# Side-chain preferences at a nanobody–antitoxin interface

The target was an addiction module antitoxin from Campylobacterales.

Target sequence: MLDIYYENSFKADYKKLVKQGFDIDLLSTAIEYLINKIELPKKYKNHSLTGSFKGYFDCHLKPDCVLIYKIENNTLYLVRIGSHSNLFKSYK

Starting nanobody, numbered sequentially along the chain: EVQLVESGGGLVQAGGSLRLSCAASGFTGSIQVTDWYRQAPGKQRVVVASIADFGLTRYSNSVKGRFTISRDNAKNTVYLQMNSLKPEDTAVYYCAAQVRLSSGRIETYWGQGTQVTVSS

The predicted pose of the binder on its target:
């Protein structure tokens, strides 16, 4: 089982999603797959990112909610969560 | 240093409820995650519930819908409310706290454990 680290950016994103009524079970389910080193089901469309996000992964908790994470040194880093447009806006 | 003390274990009949407490003392402001683990006789210790400092909770499939983890920040205490208990829930329950050190390393502190026995 991986160790887990919640980045400050993820904590801030999470608080916004909770205020919007996001279904936390969607996130918890994805974390259980990742922390136990189990391949995410195909519906998550899990894939590696490129450009400024090289080394990171994107998975879809639902069509308009993605989780950005990386795994390094036996640790699952949760980096960002939210809509694709909002998460990538600050990098343009 | 963080010290954890579990309490609230005991003997209960199937279908019953218990609430476990994990009281933290010492340098508790550095705790990022608190987990409840359990270890049944002859089995490996496994996580059953987790709560992060920002409020995210996670549960194993075996307890989801029956157990609830919560935190009282004023008391530095994490609770595990266990409802609809089954004989399969019989185990020693441990709380564990993950602390991020200034070096960036994660260190885990463990309580002593509390016995939960569910009779049929």
């Amino acid at each position: 089982m991986l160790d887990i680290y919640y980045e400050n950016s993820f904590k801030a994103d999470y608080k916004k999603l909770v205020k919007q009524g996001f279904d936390i079970d969607l996130l918890s389910t994805a974390i259980e797959y990742l922390i136990n080193k189990i391949e995410l089901p195909k519906k998550y469309k899990n894939h590696s990112l490129t450009g400024s996000f090289k080394g990171y992964f994107d998975c879809h908790l639902k069509p308009d909610c993605v989780l950005i994470y990386k795994i390094e040194n036996n640790t699952l880093y949760l980096v960002r969560i939210g809509s694709h447009s909002n998460l990538f806006k600050s990098y343009k | 240093e963080v010290q954890l003390v579990e309490s609230g274990g005991g003997l209960v009949q199937a279908g019953g409820s218990l609430r476990l407490s994990c009281a933290a003392s010492g340098f508790t402001g550095s705790i990022q995650v608190t987990d409840w683990y359990r270890q049944a006789p002859g089995k490996q210790r496994v996580v059953v519930a987790s709560i992060a400092d920002f409020g995210l909770t996670r549960y194993s499939n075996s307890v989801k819908g029956r157990f609830t983890i919560s935190r009282d920040n004023a008391k530095n205490t994490v609770y595990l409310q266990m409802n609809s208990l089954k004989p399969e829930d019989t185990a020693v329950y441990y709380c564990a706290a993950q602390v991020r050190l200034s070096s960036g390393r994660i260190e885990t502190y463990w309580g002593q454990g509390t016995q939960v026995t569910v009779s049929s």

All structures, and all gains or losses in binding, were computed rather than measured.

## CDR3 and CDR1 along the target's N-terminal strand

The first variant carried R100K in CDR3, which left predicted affinity about the same. Arg100 had rested against target Tyr5, and lysine did likewise. Both offer a long aliphatic stem ending in a positive charge, which probably made them interchangeable beside the ring. The starting design remained the incumbent.

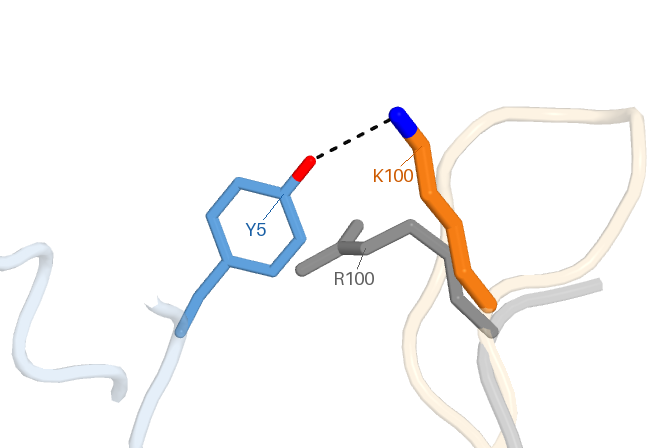
R100K beside target Tyr5, with the old side chain in gray, the new one in orange and the target in blue. Each close-up shows one of several predicted models, with close polar atoms joined by dashes; the discussion ignores those that don't recur across predictions.

With V33I/R100K the modelled interaction became stronger, and this variant became the incumbent. In CDR1, Ile33 lay against target Tyr6 as valine had, while Lys100 now formed a hydrogen bond to target Tyr5. Because R100K alone had been neutral, the extra bulk of isoleucine was the likelier source of the gain, although the two mutations may have cooperated.

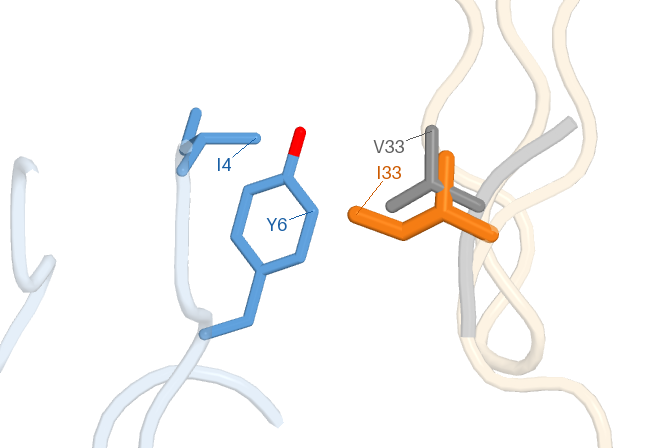
V33I with target Ile4 and Tyr6.

I33V/T57I made no appreciable difference to expected affinity and was not retained. Val33 still met target Tyr6, and CDR2 residue 57 only grazed target Ser28, whether threonine or isoleucine. The hydrogen bond from Lys100 to target Tyr5 disappeared. This pairing could not distinguish two neutral mutations from two that cancelled.

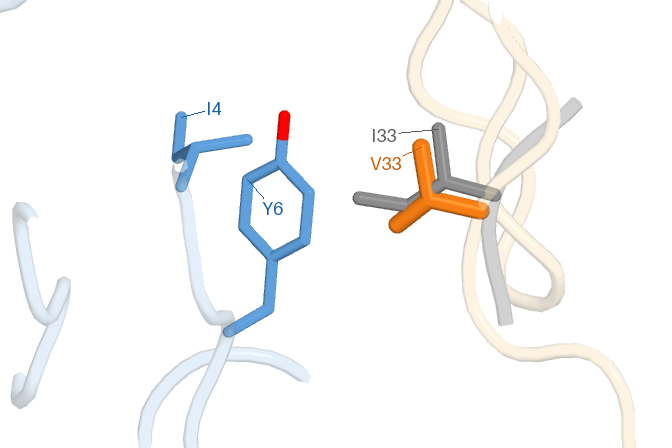
I33V with target Ile4 and Tyr6.

## CDR2 and CDR1 around target Tyr6

The CDR2 mutation L56Q was expected to reduce affinity greatly. Leu56 had nestled against target Tyr6, Tyr14 and Leu27. With glutamine, the nanobody adopted a different pose, in which Gln56 hydrogen-bonded to target Ser9 and lay against target Phe53 and Val79. A polar amide was presumably a poor match for the original hydrophobic patch, and leucine was kept.

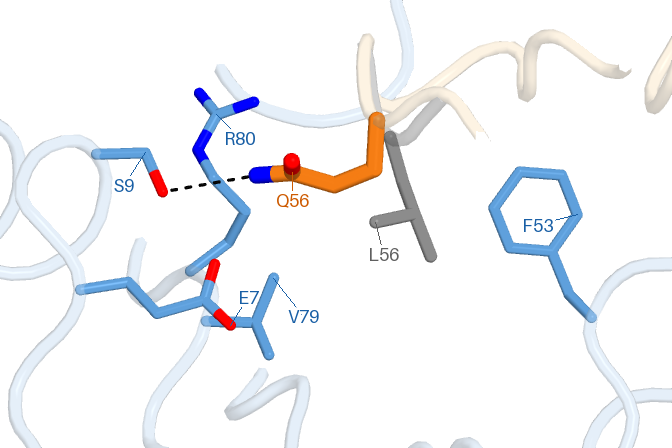
L56Q, with the old binder laid onto the new pose, near target Glu7, Ser9, Phe53, Val79 and Arg80.

Predicted binding was essentially unchanged by I33L, so the incumbent stood. Whereas Ile33 had packed against target Tyr6, Leu33 made only glancing contact with target Ile4 and Tyr6. The looser fit carried no evident cost, suggesting that this position tolerated different branching in a hydrophobic side chain of the same size.

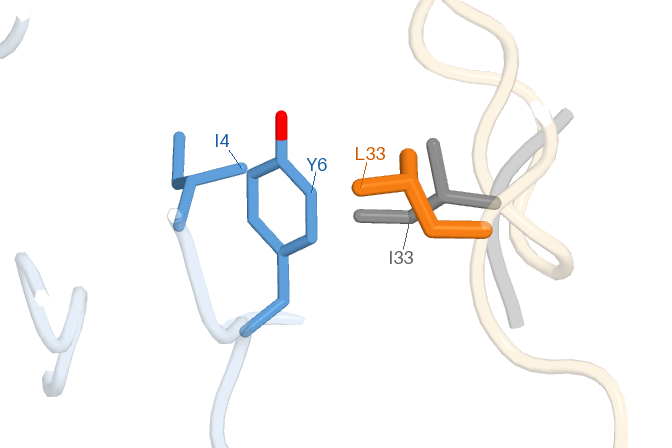
I33L next to target Ile4 and Tyr6.

F54H, in CDR2, made the modelled interaction much weaker. Phe54 had sat between Tyr6 on the target's strand and Phe10, Lys11 and Tyr14 on the helix that follows. Histidine preserved the other contacts but no longer reached Phe10. Its smaller, more polar ring probably filled this aromatic pocket less well and was costlier to remove from water.

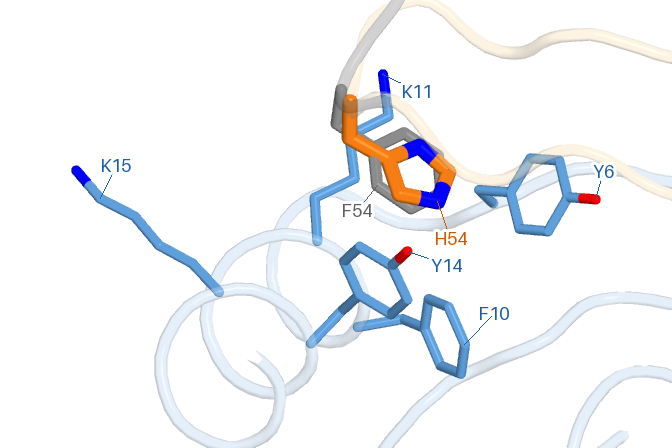
F54H among target Tyr6, Phe10, Lys11, Tyr14 and Lys15.

The double mutation L56Y/R58F brought a large fall in predicted affinity. In the incumbent, Leu56 occupied its hydrophobic patch, while Arg58 lay along target Ile31 and formed a salt bridge with target Glu32. The variant could not be placed reliably on the target, so its contacts were unknown. Phenylalanine cannot form that salt bridge, but the result did not single out either mutation.

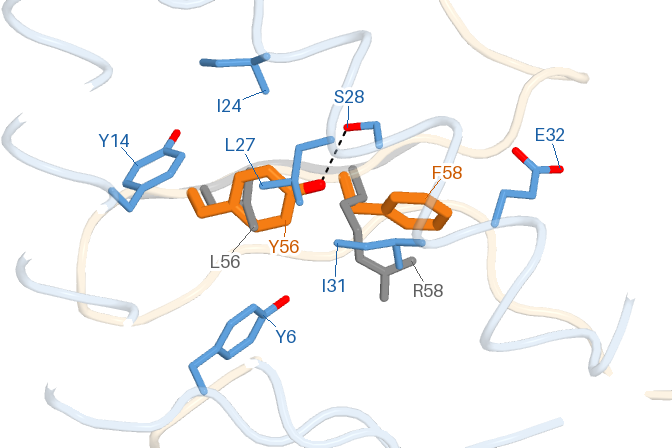
L56Y/R58F with target Tyr6, Tyr14, Leu27, Ile31 and Glu32 among the residues drawn.

R58S was likewise expected to reduce affinity sharply, and it yielded no dependable model of the complex. Serine has neither the long stem that arginine laid against target Ile31 nor the charge that paired with target Glu32. The loss of either or both could account for the result.

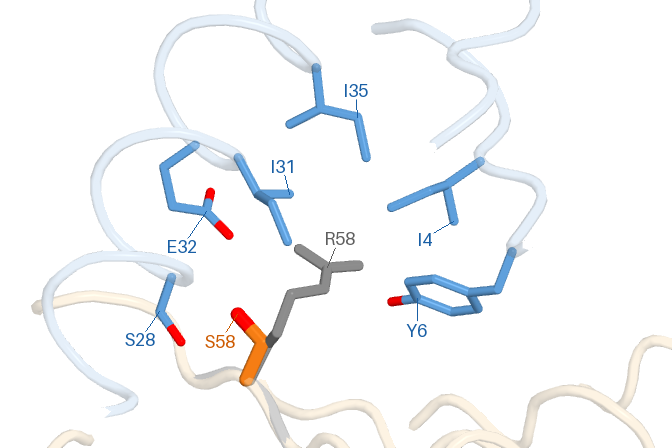
R58S, laid onto the earlier design's pose, near target Ser28, Ile31, Glu32 and Ile35.

When F54I was introduced, the modelled interaction became far weaker, and the binding orientation was left uncertain. Isoleucine is hydrophobic, but shorter than phenylalanine and branched rather than flat. The pocket formed by target Tyr6, Phe10, Lys11 and Tyr14 therefore seemed to require a particular shape as well as a nonpolar surface.

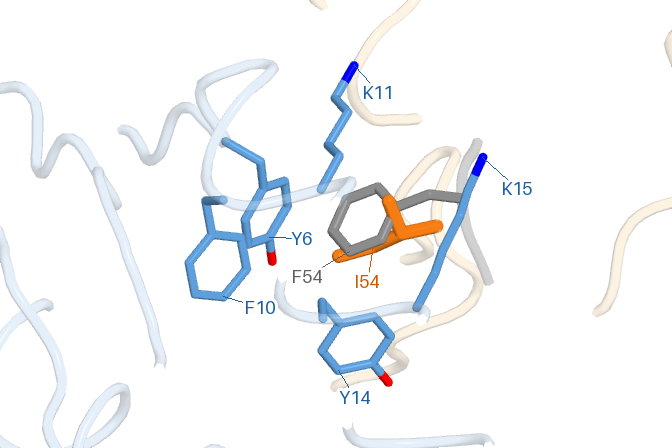
F54I with target Tyr6, Phe10, Lys11, Tyr14 and Lys15.

## The target's helices and the adjoining strand

L56Y on its own was expected to enhance affinity, and it joined V33I and R100K in the incumbent. Tyr56 kept leucine's contacts with target Tyr6, Tyr14 and Leu27, extended to target Ile24 and Ile31, and hydrogen-bonded to target Ser28. The broader ring and its hydroxyl apparently outweighed the loss of a hydrogen bond between binder Gln32 and target Lys11. In hindsight, this implicated R58F in the decline of the earlier double mutant.

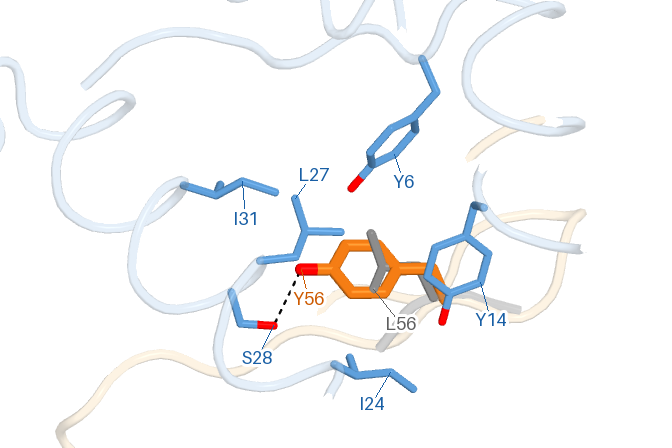
L56Y among target Tyr6, Tyr14, Ile24, Leu27, Ser28 and Ile31.

On this background, I33V weakened the modelled interaction. Ile33 by now touched both Ile4 and Tyr6 of the target, whereas valine reached only Tyr6, and a new contact between binder Gln32 and target Tyr5 did not compensate. The isolated reversion supported the inference that isoleucine's additional carbon improved packing along the strand. Ile33 stayed.

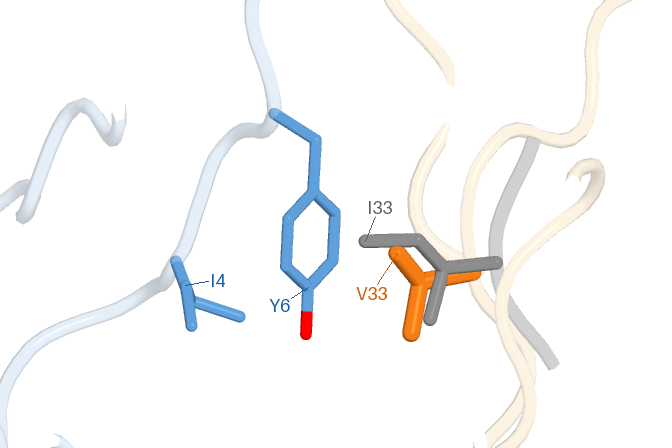
I33V beside target Ile4 and Tyr6.

A steep drop in predicted affinity followed F54W. Tryptophan contacted the same target residues as phenylalanine, namely Tyr6, Phe10, Lys11 and Tyr14. However, the salt bridges from binder Asp53 to target Lys11 and from binder Arg58 to target Glu32 were lost. The larger ring may have fitted only by displacing CDR2 enough to separate these charged pairs.

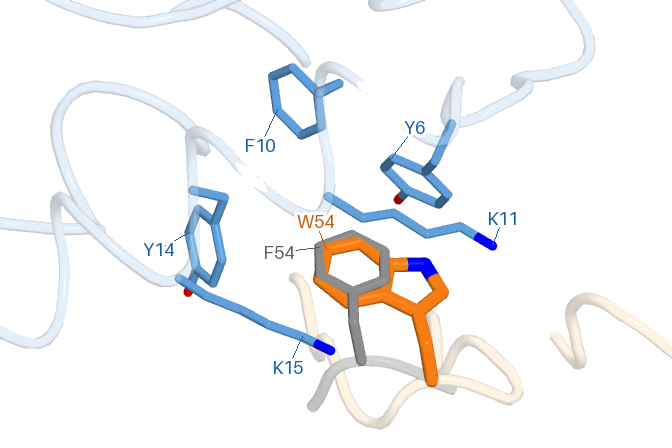
F54W among target Tyr6, Phe10, Lys11, Tyr14 and Lys15.

The F54E variant was predicted to bind far more weakly than the incumbent, and no trustworthy pose emerged. In the original orientation, glutamate would have put a carboxylate among the target's aromatic rings. The cost of burying that charge probably exceeded any attraction to nearby target Lys11.

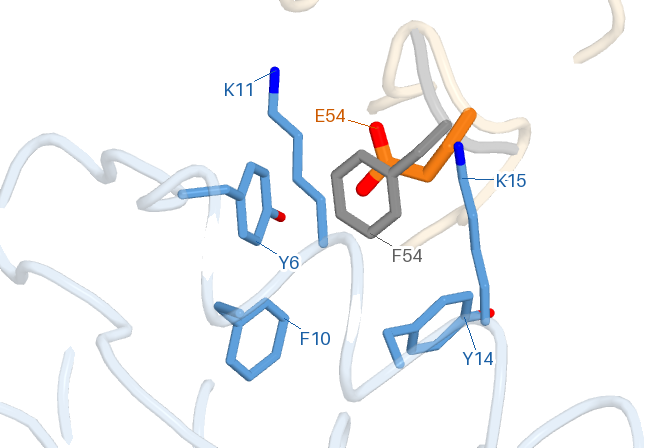
F54E, laid onto the earlier design's pose, with target Tyr6, Phe10, Lys11, Tyr14 and Lys15.

With I33M/Y56L, the modelled interaction grew much weaker. Met33 retained isoleucine's contacts with target Ile4 and Tyr6, while Leu56 gave up target Ile24 and Ile31 and the hydrogen bond to target Ser28. The visible losses thus lay at position 56, but a penalty from the more flexible methionine could not be excluded.

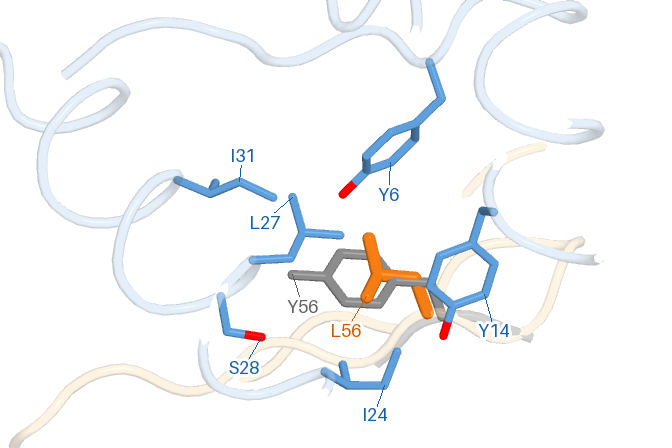
Y56L with target Tyr6, Tyr14, Ile24, Leu27, Ser28 and Ile31.

R58D was expected to reduce affinity severely, and the complex could not be modelled with confidence. Aspartate would set a negative charge near target Glu32, arginine's former partner, and offer little surface to target Ile31. Since uncharged serine had also fared badly, repulsion was not needed to explain the result, and losing arginine may have sufficed.

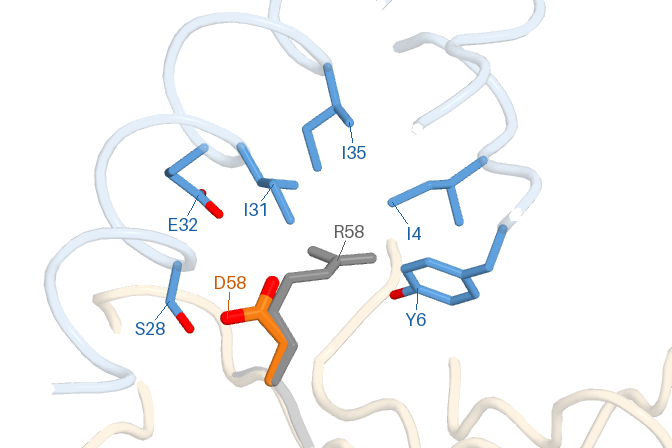
R58D, laid onto the earlier design's pose, near target Ser28, Ile31, Glu32 and Ile35.

## CDR2 beside target Ser28

T57I, this time alone, strengthened the modelled interaction and was carried forward. Like threonine, Ile57 merely brushed target Ser28. Elsewhere, binder Gln32 regained its hydrogen bond to target Lys11, and binder Lys100 lost its bond to target Tyr5. These contacts did not clearly explain the gain. The neutral result for I33V/T57I could now be read as opposing effects, although that variant had a different background.

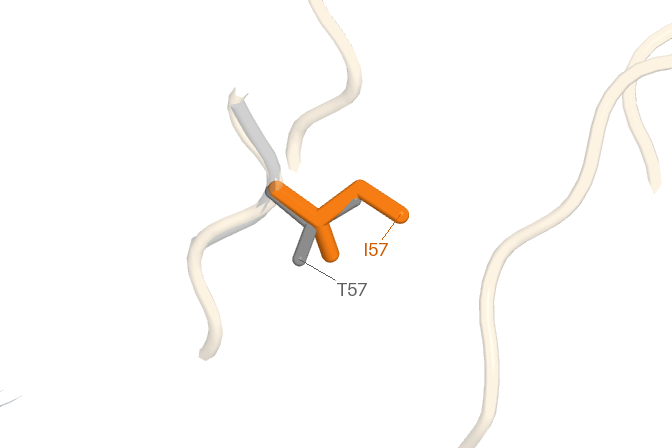
T57I, with no target residue close enough to be drawn.

The reversion Y56L lowered predicted affinity relative to this new incumbent. Leucine again met target Tyr6, Tyr14 and Leu27 but forfeited target Ile24, Ile31 and Ser28. Binder Arg58 also exchanged its salt bridge with target Glu32 for a hydrogen bond to target Tyr6. Tyrosine, which was retained, may therefore have helped to position Arg58 as well as covering more of the helix.

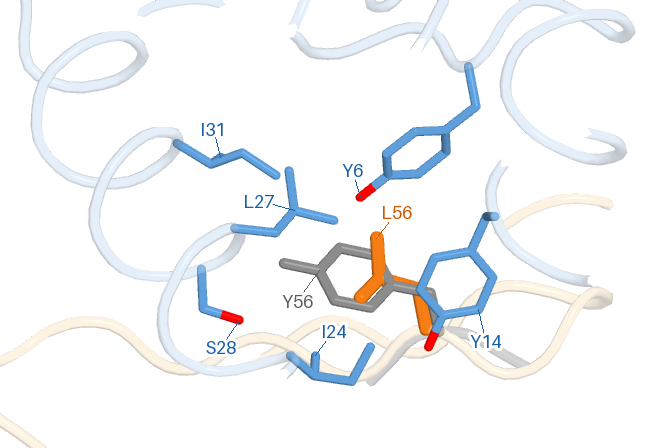
Y56L beside target Tyr6, Tyr14, Ile24, Leu27, Ser28 and Ile31.

## The glutamines of CDR1 and CDR3

Q32Y/Q98T was expected to reduce affinity by a wide margin and was not adopted. Gln32 had hydrogen-bonded to target Lys11, and Gln98 to the backbone of target Ile4. Tyr32 packed against target Tyr5, Tyr6 and Lys11 and hydrogen-bonded to the Tyr6 backbone, whereas the shorter Thr98 made no persistent contact. Losing the bond to Ile4 may have been costly, or the tyrosine may have fitted with strain. Neither mutation was tested alone.

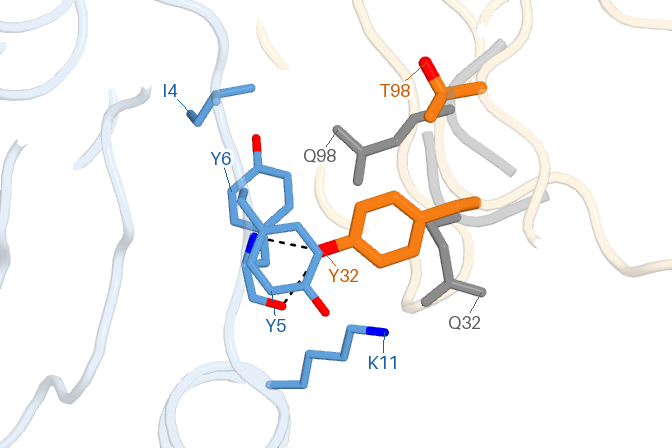
Q32Y/Q98T with target Ile4, Tyr5, Tyr6 and Lys11.

## The interface as a whole

The best design carried V33I/L56Y/T57I/R100K. It was predicted to bind far more strongly than the starting nanobody, and its interface was modelled with confidence.

Final sequence: EVQLVESGGGLVQAGGSLRLSCAASGFTGSIQITDWYRQAPGKQRVVVASIADFGYIRYSNSVKGRFTISRDNAKNTVYLQMNSLKPEDTAVYYCAAQVKLSSGRIETYWGQGTQVTVSS

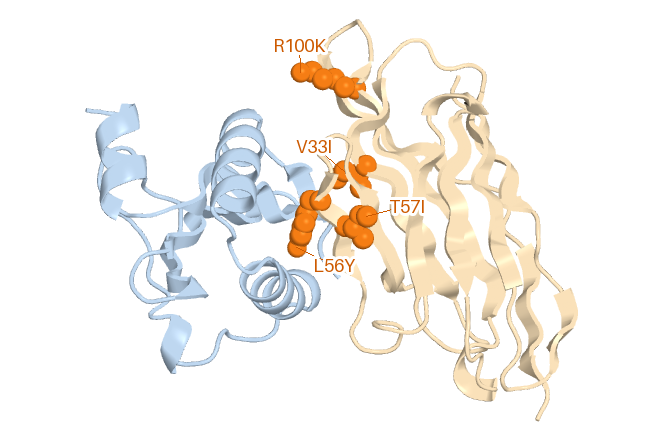
The whole final complex, with the target in pale blue, the binder in pale orange and the side chains that differ from the start as orange spheres.

The predictions favored a binder anchored through CDR2. Position 54 called for phenylalanine, whose flat, nonpolar ring lay among target Tyr6, Phe10, Lys11 and Tyr14. Position 56 preferred tyrosine, which spanned the hydrophobic surface from target Tyr6 to Ile24 and Ile31 and bonded to target Ser28. Position 58 was best served by arginine, combining packing against target Ile31 with a charge complementary to target Glu32.

Around this core, the models favored isoleucine over valine at position 33, with leucine tolerated where tested, and isoleucine over threonine at position 57. Position 100 accepted arginine or lysine. Other contacts in the final model were never probed individually: salt bridges from binder Asp53 and Lys64 to target Lys11 and Asp25, respectively, the hydrogen bonds of binder Gln32 and Gln98, and the packing of binder Val46 and Val47 against target Met1 and of binder Ile106 against target Tyr5.

The changes to avoid, according to the predictions, were a smaller, bulkier or charged residue at position 54, glutamine or a return to leucine at 56, removal of arginine at 58, and the paired mutation Q32Y/Q98T. Overall, they favored hydrophobic side chains closely matched in size and shape to the surface between the target's strand and helices, with the flanking salt bridges left intact.